# Side-chain swaps in a minibinder against ribosome-binding factor A

The binder covers a surface of Gimesia ribosome-binding factor A formed by a leucine-rich helix, neighbouring strands and the loops around them. It is a 79-residue minibinder that meets this surface with its first and third helices.

Target sequence: MTSRRLAKIAQAILETVSTTILLHLRDPRISNVTVLHVDVAPDVQSAKIYISIMGDEKAKALCMHGLESAKGFIQSKIADRIQTRYTPVIKFVLDSSVKETTDALRLLDELQAERETEESAKEPSSVEEQGTDEES

Starting binder: SPTPAQIREAARVRKMVQNPEKNLLLYADRLRKKGLKDAADKIEAAVAESIRAVAKAETVPQYSEISLKMTRKVSRALQ

Predicted complex (target, then binder):
């Protein structure tokens, strides 16, 4: 499977899931959800659908339950859209932090943590909130 | 002219397109604070375009296309 074909499959899944949530899912638990991106495994047997949900932990859990309940319907929409021998099995991945969604962000966090450890002379404070993020 | 059912469905879909706007702007802010300014800028631009387009739209197909364009741009920004 070529990298270009994997990207096309990922794009088709992204579009199908996003459109299905927008137009076809009426479950009231499914709200304030955004599809961020889709990673298709190299063997095309599975795909991770990274989502973000706005709300408290209860709202996030309810939305995840709604999406899991609709998983079979969503799988069928993907199967209708893509022309592959096997439809990838989808898994919804809730993005609770940026670093779980993007490998580059994870690497950046790790490098920044290593530098902070090196520069921490005495009393490491894990929060550097210096109020710089303070303004409006 | 649209039927009452079509008007109700368009209102529902419009709300569904608008609901993620705040979430995406908060997400972009988190990216910016982690030093990922380019991705944050691209996501903020995609949301701004969606807000402007939704203001001019009236139909489900229009809302669907707006939502899909925003989703594509967000996904691309995260690559």
């Amino acid at each position: 499977m070529t990298s270009r074909r994997l990207a096309k499959i990922a794009q088709a899944i992204l579009e199908t899931v996003s459109t299905t949530i927008l137009l076809h899912l009426r479950d009231p638990r499914i709200s304030n959800v955004t599809v961020l991106h889709v990673d298709v495994a190299p063997d095309v047997q599975s795909a991770k659908i990274y989502i973000s949900i706005m709300g408290d932990e209860k709202a996030k859990a309810l939305c995840m339950h709604g999406l899991e309940s609709a998983k079979g319907f969503i799988q069928s929409k993907i199967a209708d859209r893509i022309q592959t021998r096997y439809t990838p099995v989808i898994k919804f991945v809730l993005d609770s932090s940026v670093k779980e969604t993007t490998d580059a962000l994870r690497l950046l966090d790790e490098l920044q943590a290593e530098r902070e450890t090196e520069e921490s002379a005495k009393e490491p404070s894990s929060v550097e909130e210096q109020g710089t993020d303070e303004e409006s | 002219s649209p039927t009452p059912a079509q008007i109700r469905e368009a209102a529902r879909v419009r709300k569904m397109v608008q609901n993620p706007e705040k979430n995406l702007l908060l997400y972009a802010d988190r990216l910016r604070k982690k030093g990922l300014k380019d991705a944050a800028d691209k996501i903020e631009a995609a949301v701004a375009e969606s807000i402007r387009a939704v203001a001019k739209a009236e139909t489900v197909p229009q809302y669907s296309e707006i939502s899909l364009k925003m989703t594509r741009k967000v996904s691309r920004a995260l690559q």

All structures and binding effects described here are computed, and none is measured. Each trial is compared with the template, the best design so far, and its swaps carry forward only if it becomes the new template. Swapped residues always belong to the binder.

## 1. Leu68Arg

Leu68, in helix 3, rests against target Glu15. With Leu68Arg the design ranks far worse, and no reliable binding pose emerges. Although arginine could pair with glutamate, the site probably needs a compact nonpolar side chain.

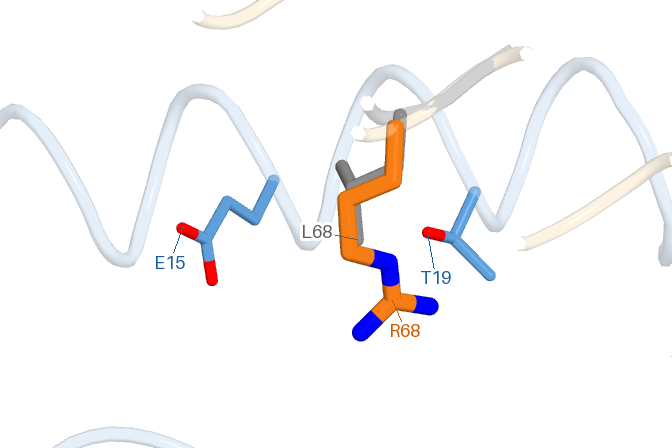
Leu68Arg with target Glu15 and Thr19, showing the old side chain in gray, the new in orange and target residues in blue. Dashes in these pictures mark polar contacts in a single prediction; the text goes by what most predictions agree on, which may be fewer bonds.

## 2. Tyr27Phe and Arg72Gln

Tyr27, in helix 1, touches target Leu36 and Val98 and hydrogen-bonds to Asp95, while Arg72, in helix 3, forms a salt bridge with target Glu15. Together, Tyr27Phe and Arg72Gln come out behind in the prediction. The pose shifts: Phe27 keeps only Leu36, Gln72 hydrogen-bonds to Glu15, and binder Arg30 pairs with Asp95. Weaker polar contacts may be responsible, but neither swap is isolated.

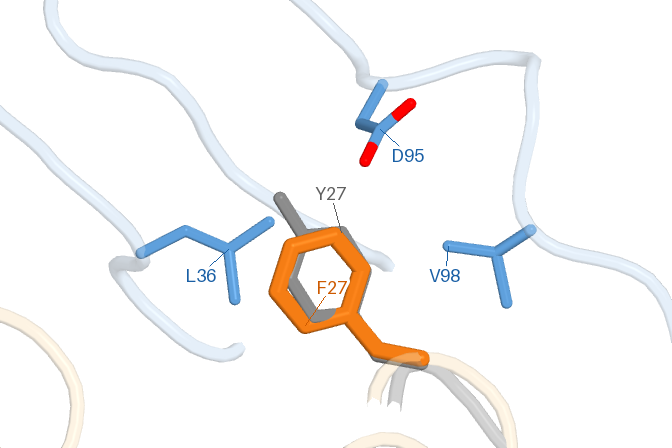
Tyr27Phe with target Leu36, Asp95 and Val98.

## 3. Met16Lys and Leu31Ile

Met16Lys and Leu31Ile both lie in helix 1, where Met16 touches target Ile21 and Leu31 has no lasting contact. The pair ranks better and becomes the template. In a shifted pose, Lys16 lies against target Leu22 and hydrogen-bonds to the backbone of Ile21, Leu22 and Leu25, while Ile31 reaches target Val98. Lysine suits the free carbonyls at a helix end, though either swap could supply the gain.

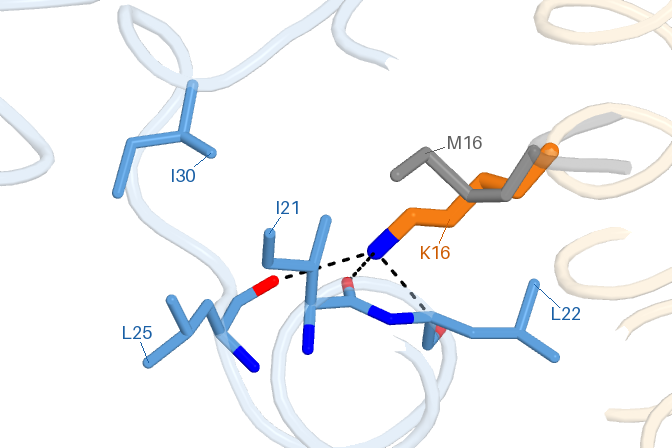
Met16Lys with target Ile21, Leu22 and Leu25.

## 4. Ser75Asp

Ser75, in helix 3, sits against target Leu14 and His37. Ser75Asp ranks worse. The aspartate keeps only Leu14, and placing a charge against leucine is probably costly.

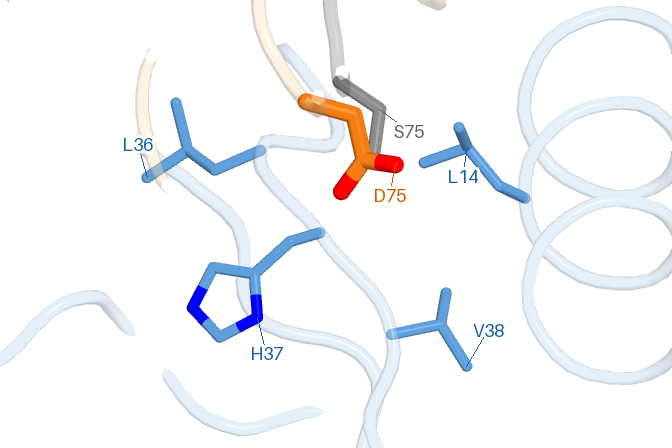
Ser75Asp with target Leu14, Leu36 and His37.

## 5. Val13Phe

Val13Phe enlarges a helix 1 residue that contacts target Leu22 and Leu23. The variant comes out behind in the prediction. Phe13 keeps both leucines and binder Tyr27 bonds to target Asp95, but binder Glu9 and Arg12 lose contacts with target Arg26, and Lys16 loses its bond to Ile21. The ring may push its neighbours away from the target.

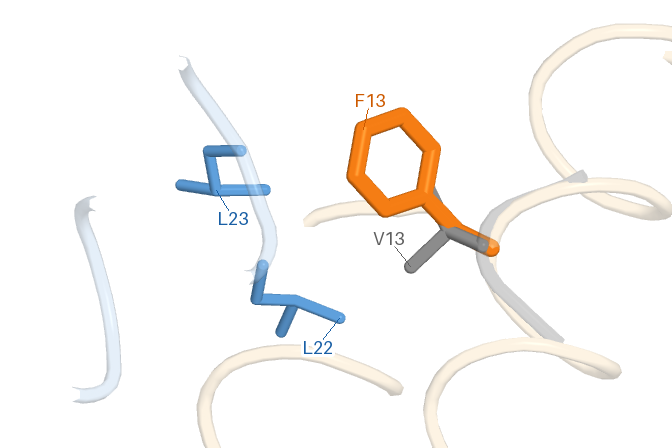
Val13Phe with target Leu22 and Leu23.

## 6. Lys16Leu

Lys16Leu replaces the helix 1 lysine that bonds to the backbone of target Ile21, Leu22 and Leu25. The ranking hardly moves. Leu16 only grazes Leu22, so those hydrogen bonds appear dispensable and may not explain the gain in trial 3.

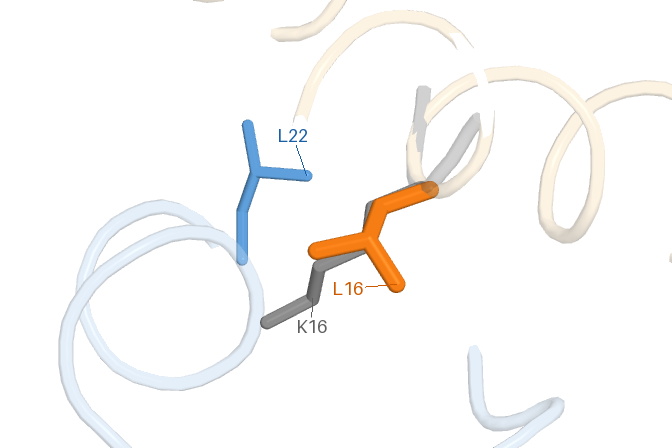
Lys16Leu with target Leu22.

## 7. Lys34Pro and Ser64Tyr

Lys34, in helix 1, brushes target Leu105, Arg106 and Asp109, and Ser64, in helix 3, brushes target Thr19, Leu22 and Leu23. Combining Lys34Pro with Ser64Tyr ranks far worse. Pro34 makes no lasting contact, Tyr64 lies against Thr19 and Leu23, and binder Lys16 loses its bond to Leu22. Proline may disrupt the helix, or tyrosine may crowd the interface.

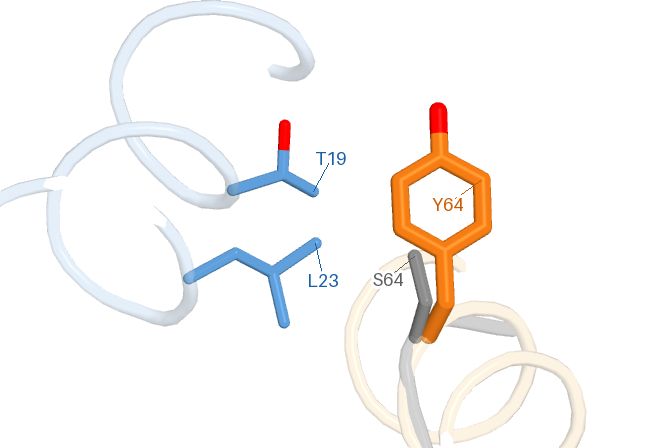
Ser64Tyr with target Thr19 and Leu23.

## 8. Lys22Tyr and Leu78Trp

Lys22Tyr and Leu78Trp replace a helix 1 contact with target Met54 and a helix 3 contact with target Leu36. The design falls far behind in the prediction. The pose shifts, with Tyr22 moving to target Thr102, Asp103, Ala104 and Leu107, and Trp78 to His37. Binder Asn23 also stops resting on Met54. One or both rings may be too bulky for the original arrangement.

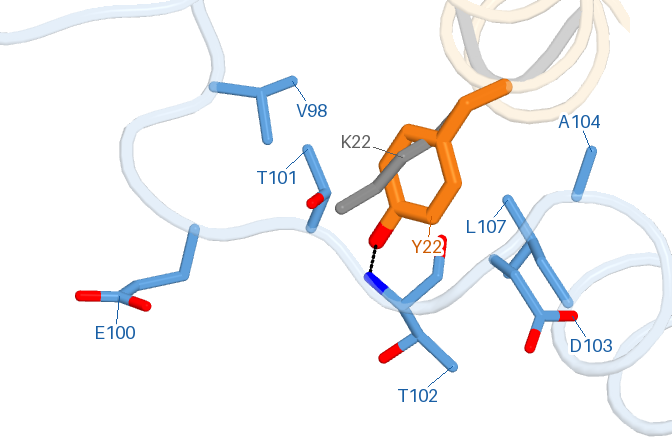
Lys22Tyr with target Thr102, Asp103, Ala104 and Leu107.

## 9. Tyr63Arg and Val74Pro

In helix 3, Tyr63 and Val74 only graze target Leu22 and Leu36, respectively. Tyr63Arg with Val74Pro ranks far worse and yields no reliable pose. Proline within a helix is a plausible cause, although the arginine cannot be excluded.

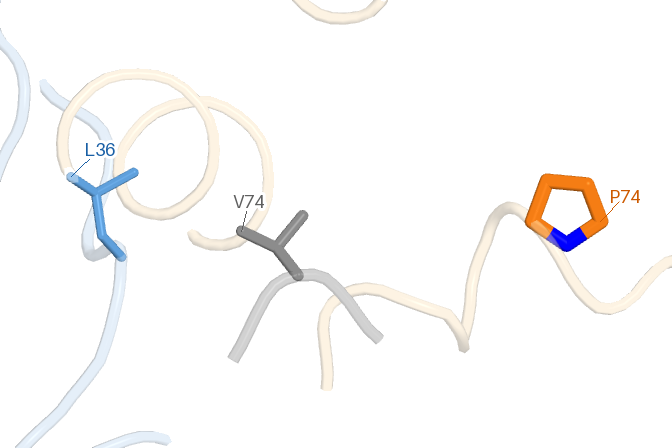
Val74Pro with target Leu36.

## 10. Leu78Met

Leu78Met alters the end of helix 3, where leucine meets target Leu36. It ranks worse. Like the earlier tryptophan, Met78 contacts target His37 instead, suggesting that leucine's branched shape fits Leu36 better.

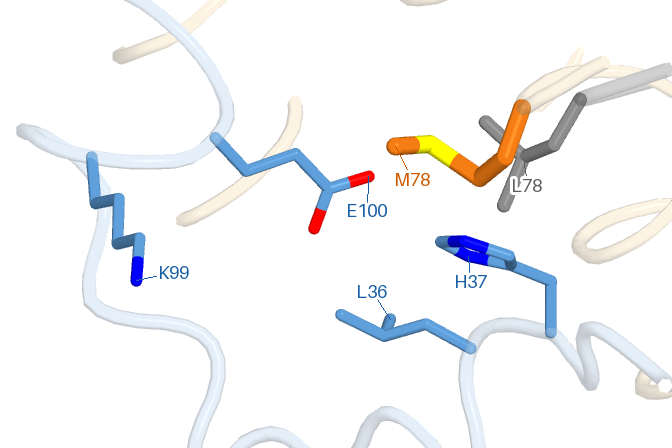
Leu78Met with target Leu36 and His37.

## 11. Lys22Leu

Lys22, in helix 1, lies along target Met54. With Lys22Leu, the design comes out behind in the prediction. Leu22 keeps Met54 and adds target Ala104, Leu105 and Leu108, while binder Lys16 loses a backbone bond. The extra nonpolar contacts do not explain the decline.

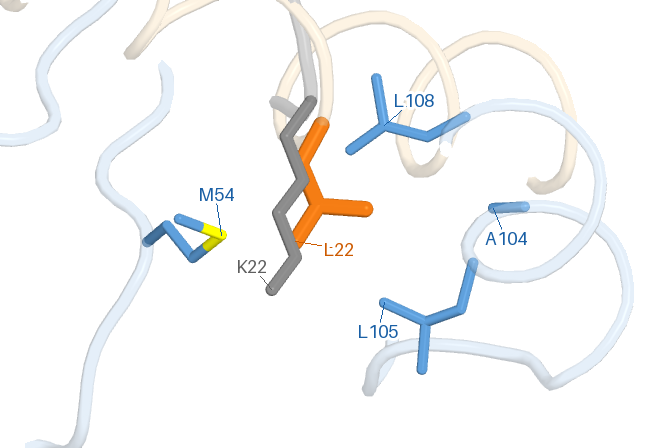
Lys22Leu with target Met54, Ala104, Leu105 and Leu108.

## 12. Pro20Asn

Pro20, in helix 1, rests on Thr34 in a target strand. Pro20Asn ranks better and becomes the template. Asn20 keeps that contact and adds a hydrogen bond to Thr34. Binder Asn23 now also lies against Thr34, and binder Arg30 bonds to target Ser52. The new bonds may help, as may freeing the helix of proline.

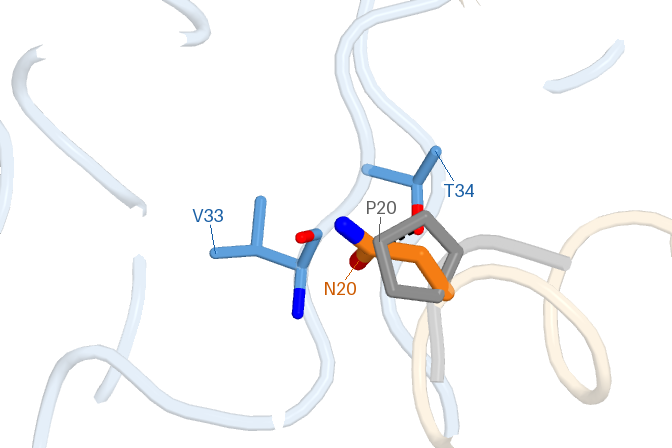
Pro20Asn with target Val33 and Thr34.

## 13. Tyr63Met

Tyr63, in helix 3, has no lasting target contact in this template. Tyr63Met leaves the ranking about level. Methionine also stays clear of the target, which probably explains the tolerance.

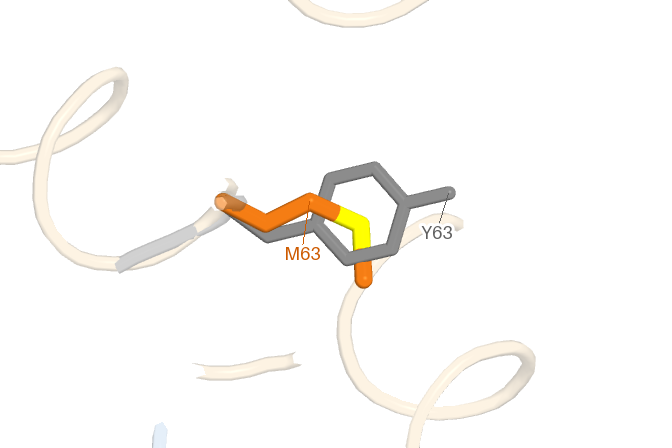
Tyr63Met, with no target residue near enough to draw.

## 14. Asn20Glu and Ser64Val

Asn20, in helix 1, hydrogen-bonds to target Thr34, and Ser64, in helix 3, grazes target Thr19, Leu22 and Leu23. Asn20Glu with Ser64Val ranks about the same. Glu20 touches Thr34 without the bond, and Val64 settles against Leu23. The effects may cancel, or removing proline may matter more than the bond.

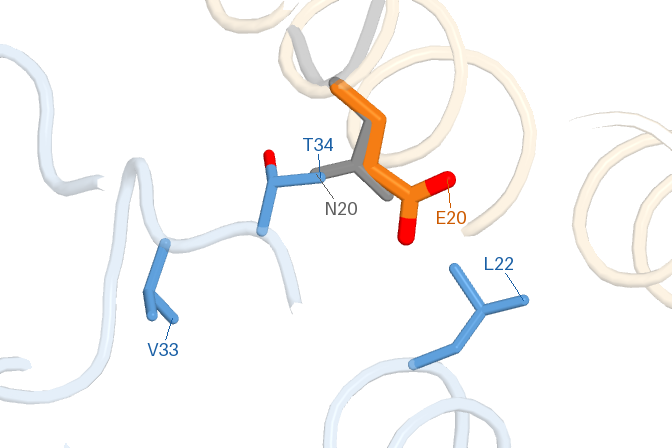
Asn20Glu with target Leu22, Val33 and Thr34.

## 15. Arg72Asn

Arg72Asn replaces the helix 3 arginine paired with target Glu15. The prediction shows little change. Asn72 hydrogen-bonds to target Gln11 and Glu15, while binder Ser75 leaves Leu14. Neutral hydrogen bonds can apparently stand in for the salt bridge here.

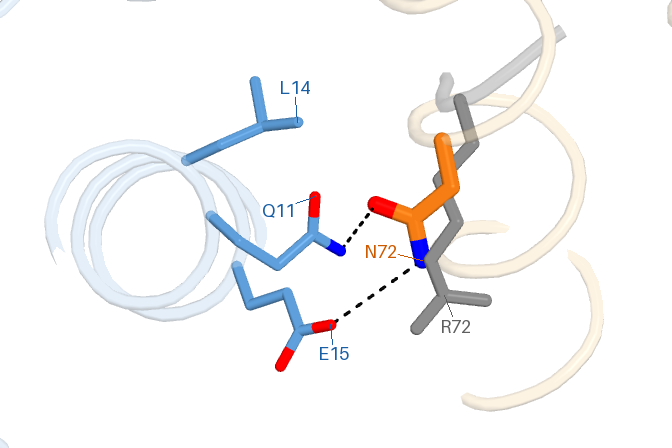
Arg72Asn with target Gln11, Leu14 and Glu15.

## 16. Glu9Ser and Arg12Asn

In helix 1, Glu9 forms a salt bridge with target Arg26, and Arg12 lies against that arginine and bonds to the backbone of target Leu23. Glu9Ser with Arg12Asn is roughly level with the template. Neither new residue keeps a lasting contact, and binder Lys16 loses its bond to Ile21. Relief of the repulsion between the arginines may offset these losses.

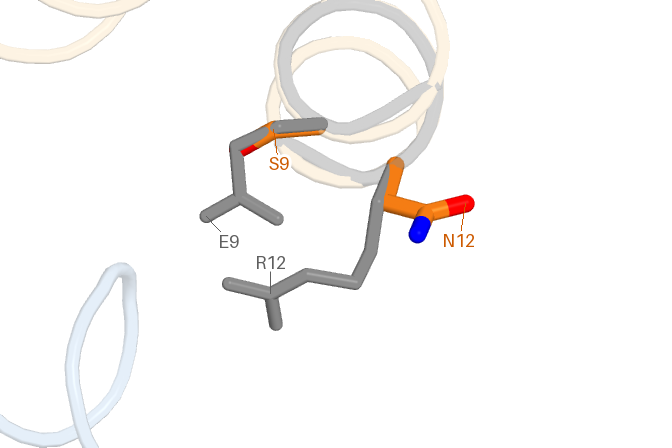
Glu9Ser and Arg12Asn, with no target residue near enough to draw.

## 17. Tyr27Phe

Tyr27, in helix 1, now contacts only target Leu36. Tyr27Phe alone makes no appreciable difference to the ranking. Phe27 lies against Leu36 and Asp95, so the hydroxyl seems unnecessary. This casts suspicion on Arg72Gln in trial 2, but the template has since changed and position 72 tolerates asparagine.

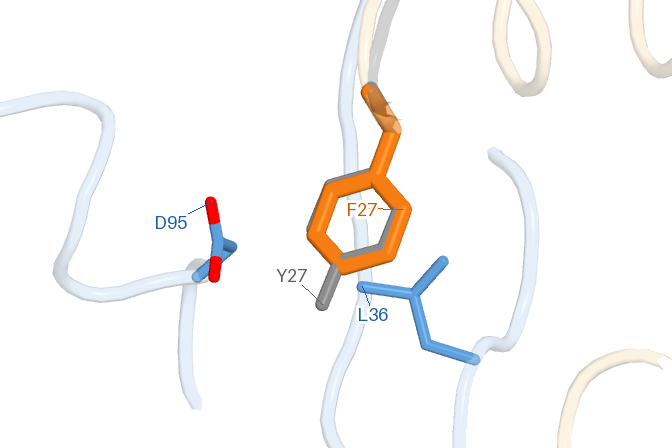
Tyr27Phe with target Leu36 and Asp95.

## 18. Asn23Trp

Asn23, in helix 1, touches target Met54 and hydrogen-bonds to Thr34, Ser52 and the backbone of Asn32 and Ser52. Asn23Trp ranks worse. Trp23 keeps only Met54, the pose shifts, and binder Asn19, Asn20 and Lys22 lose contacts, although Tyr27 and Ser64 gain some. The large ring probably cannot reproduce the amide's hydrogen-bond network.

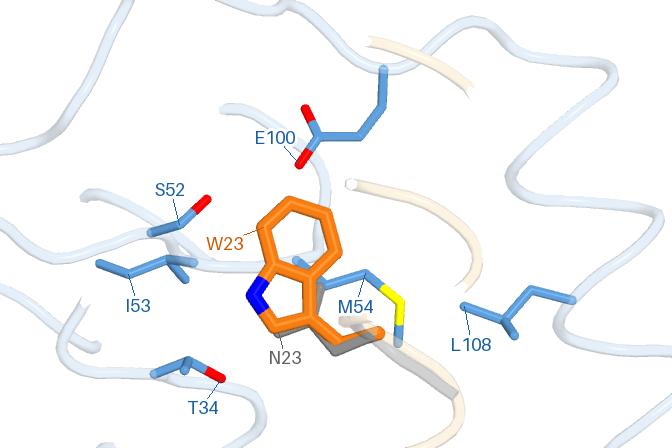
Asn23Trp with target Thr34, Ser52 and Met54.

## The resulting design

The best design comes from trial 12 and carries Met16Lys, Leu31Ile and Pro20Asn. It ranks far better than the start, and its interface is predicted with confidence.

Final binder: SPTPAQIREAARVRKKVQNNEKNLLLYADRIRKKGLKDAADKIEAAVAESIRAVAKAETVPQYSEISLKMTRKVSRALQ

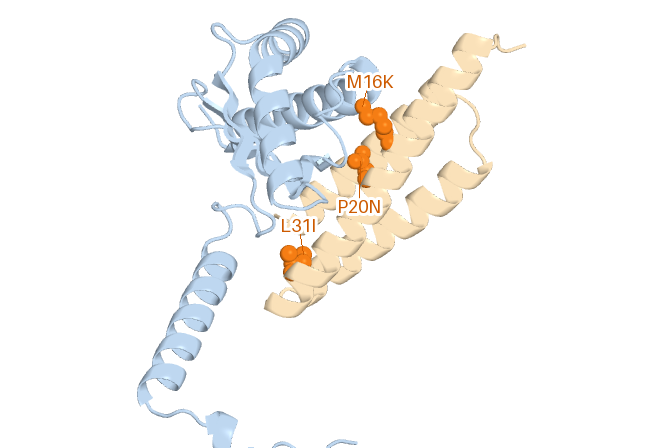
The final complex, with the target pale blue, the binder pale orange and side chains that differ from the start as orange spheres.

## What this target wants

The predictions favor small polar side chains facing the target's strands, chiefly binder Asn23 at Thr34 and Ser52, with asparagine preferred to proline at position 20. They favor modestly sized nonpolar residues at other key sites: binder Val13 on target Leu22 and Leu23, Leu68 on Glu15, and Leu78 on Leu36. Binder Ser75 is best kept beside target Leu14, and Lys22 beside Met54, while either tyrosine or phenylalanine serves at position 27.

Binder positions 9, 12, 16, 63 and 72 tolerate some change, so a modelled salt bridge or hydrogen bond is not always essential. The predictions argue against arginine at 68, aspartate at 75, leucine at 22, methionine at 78 and large rings at 13 or 23. Rings at 22, 64 or 78 and prolines at 34 or 74 are also suspect, though they are tested only in pairs.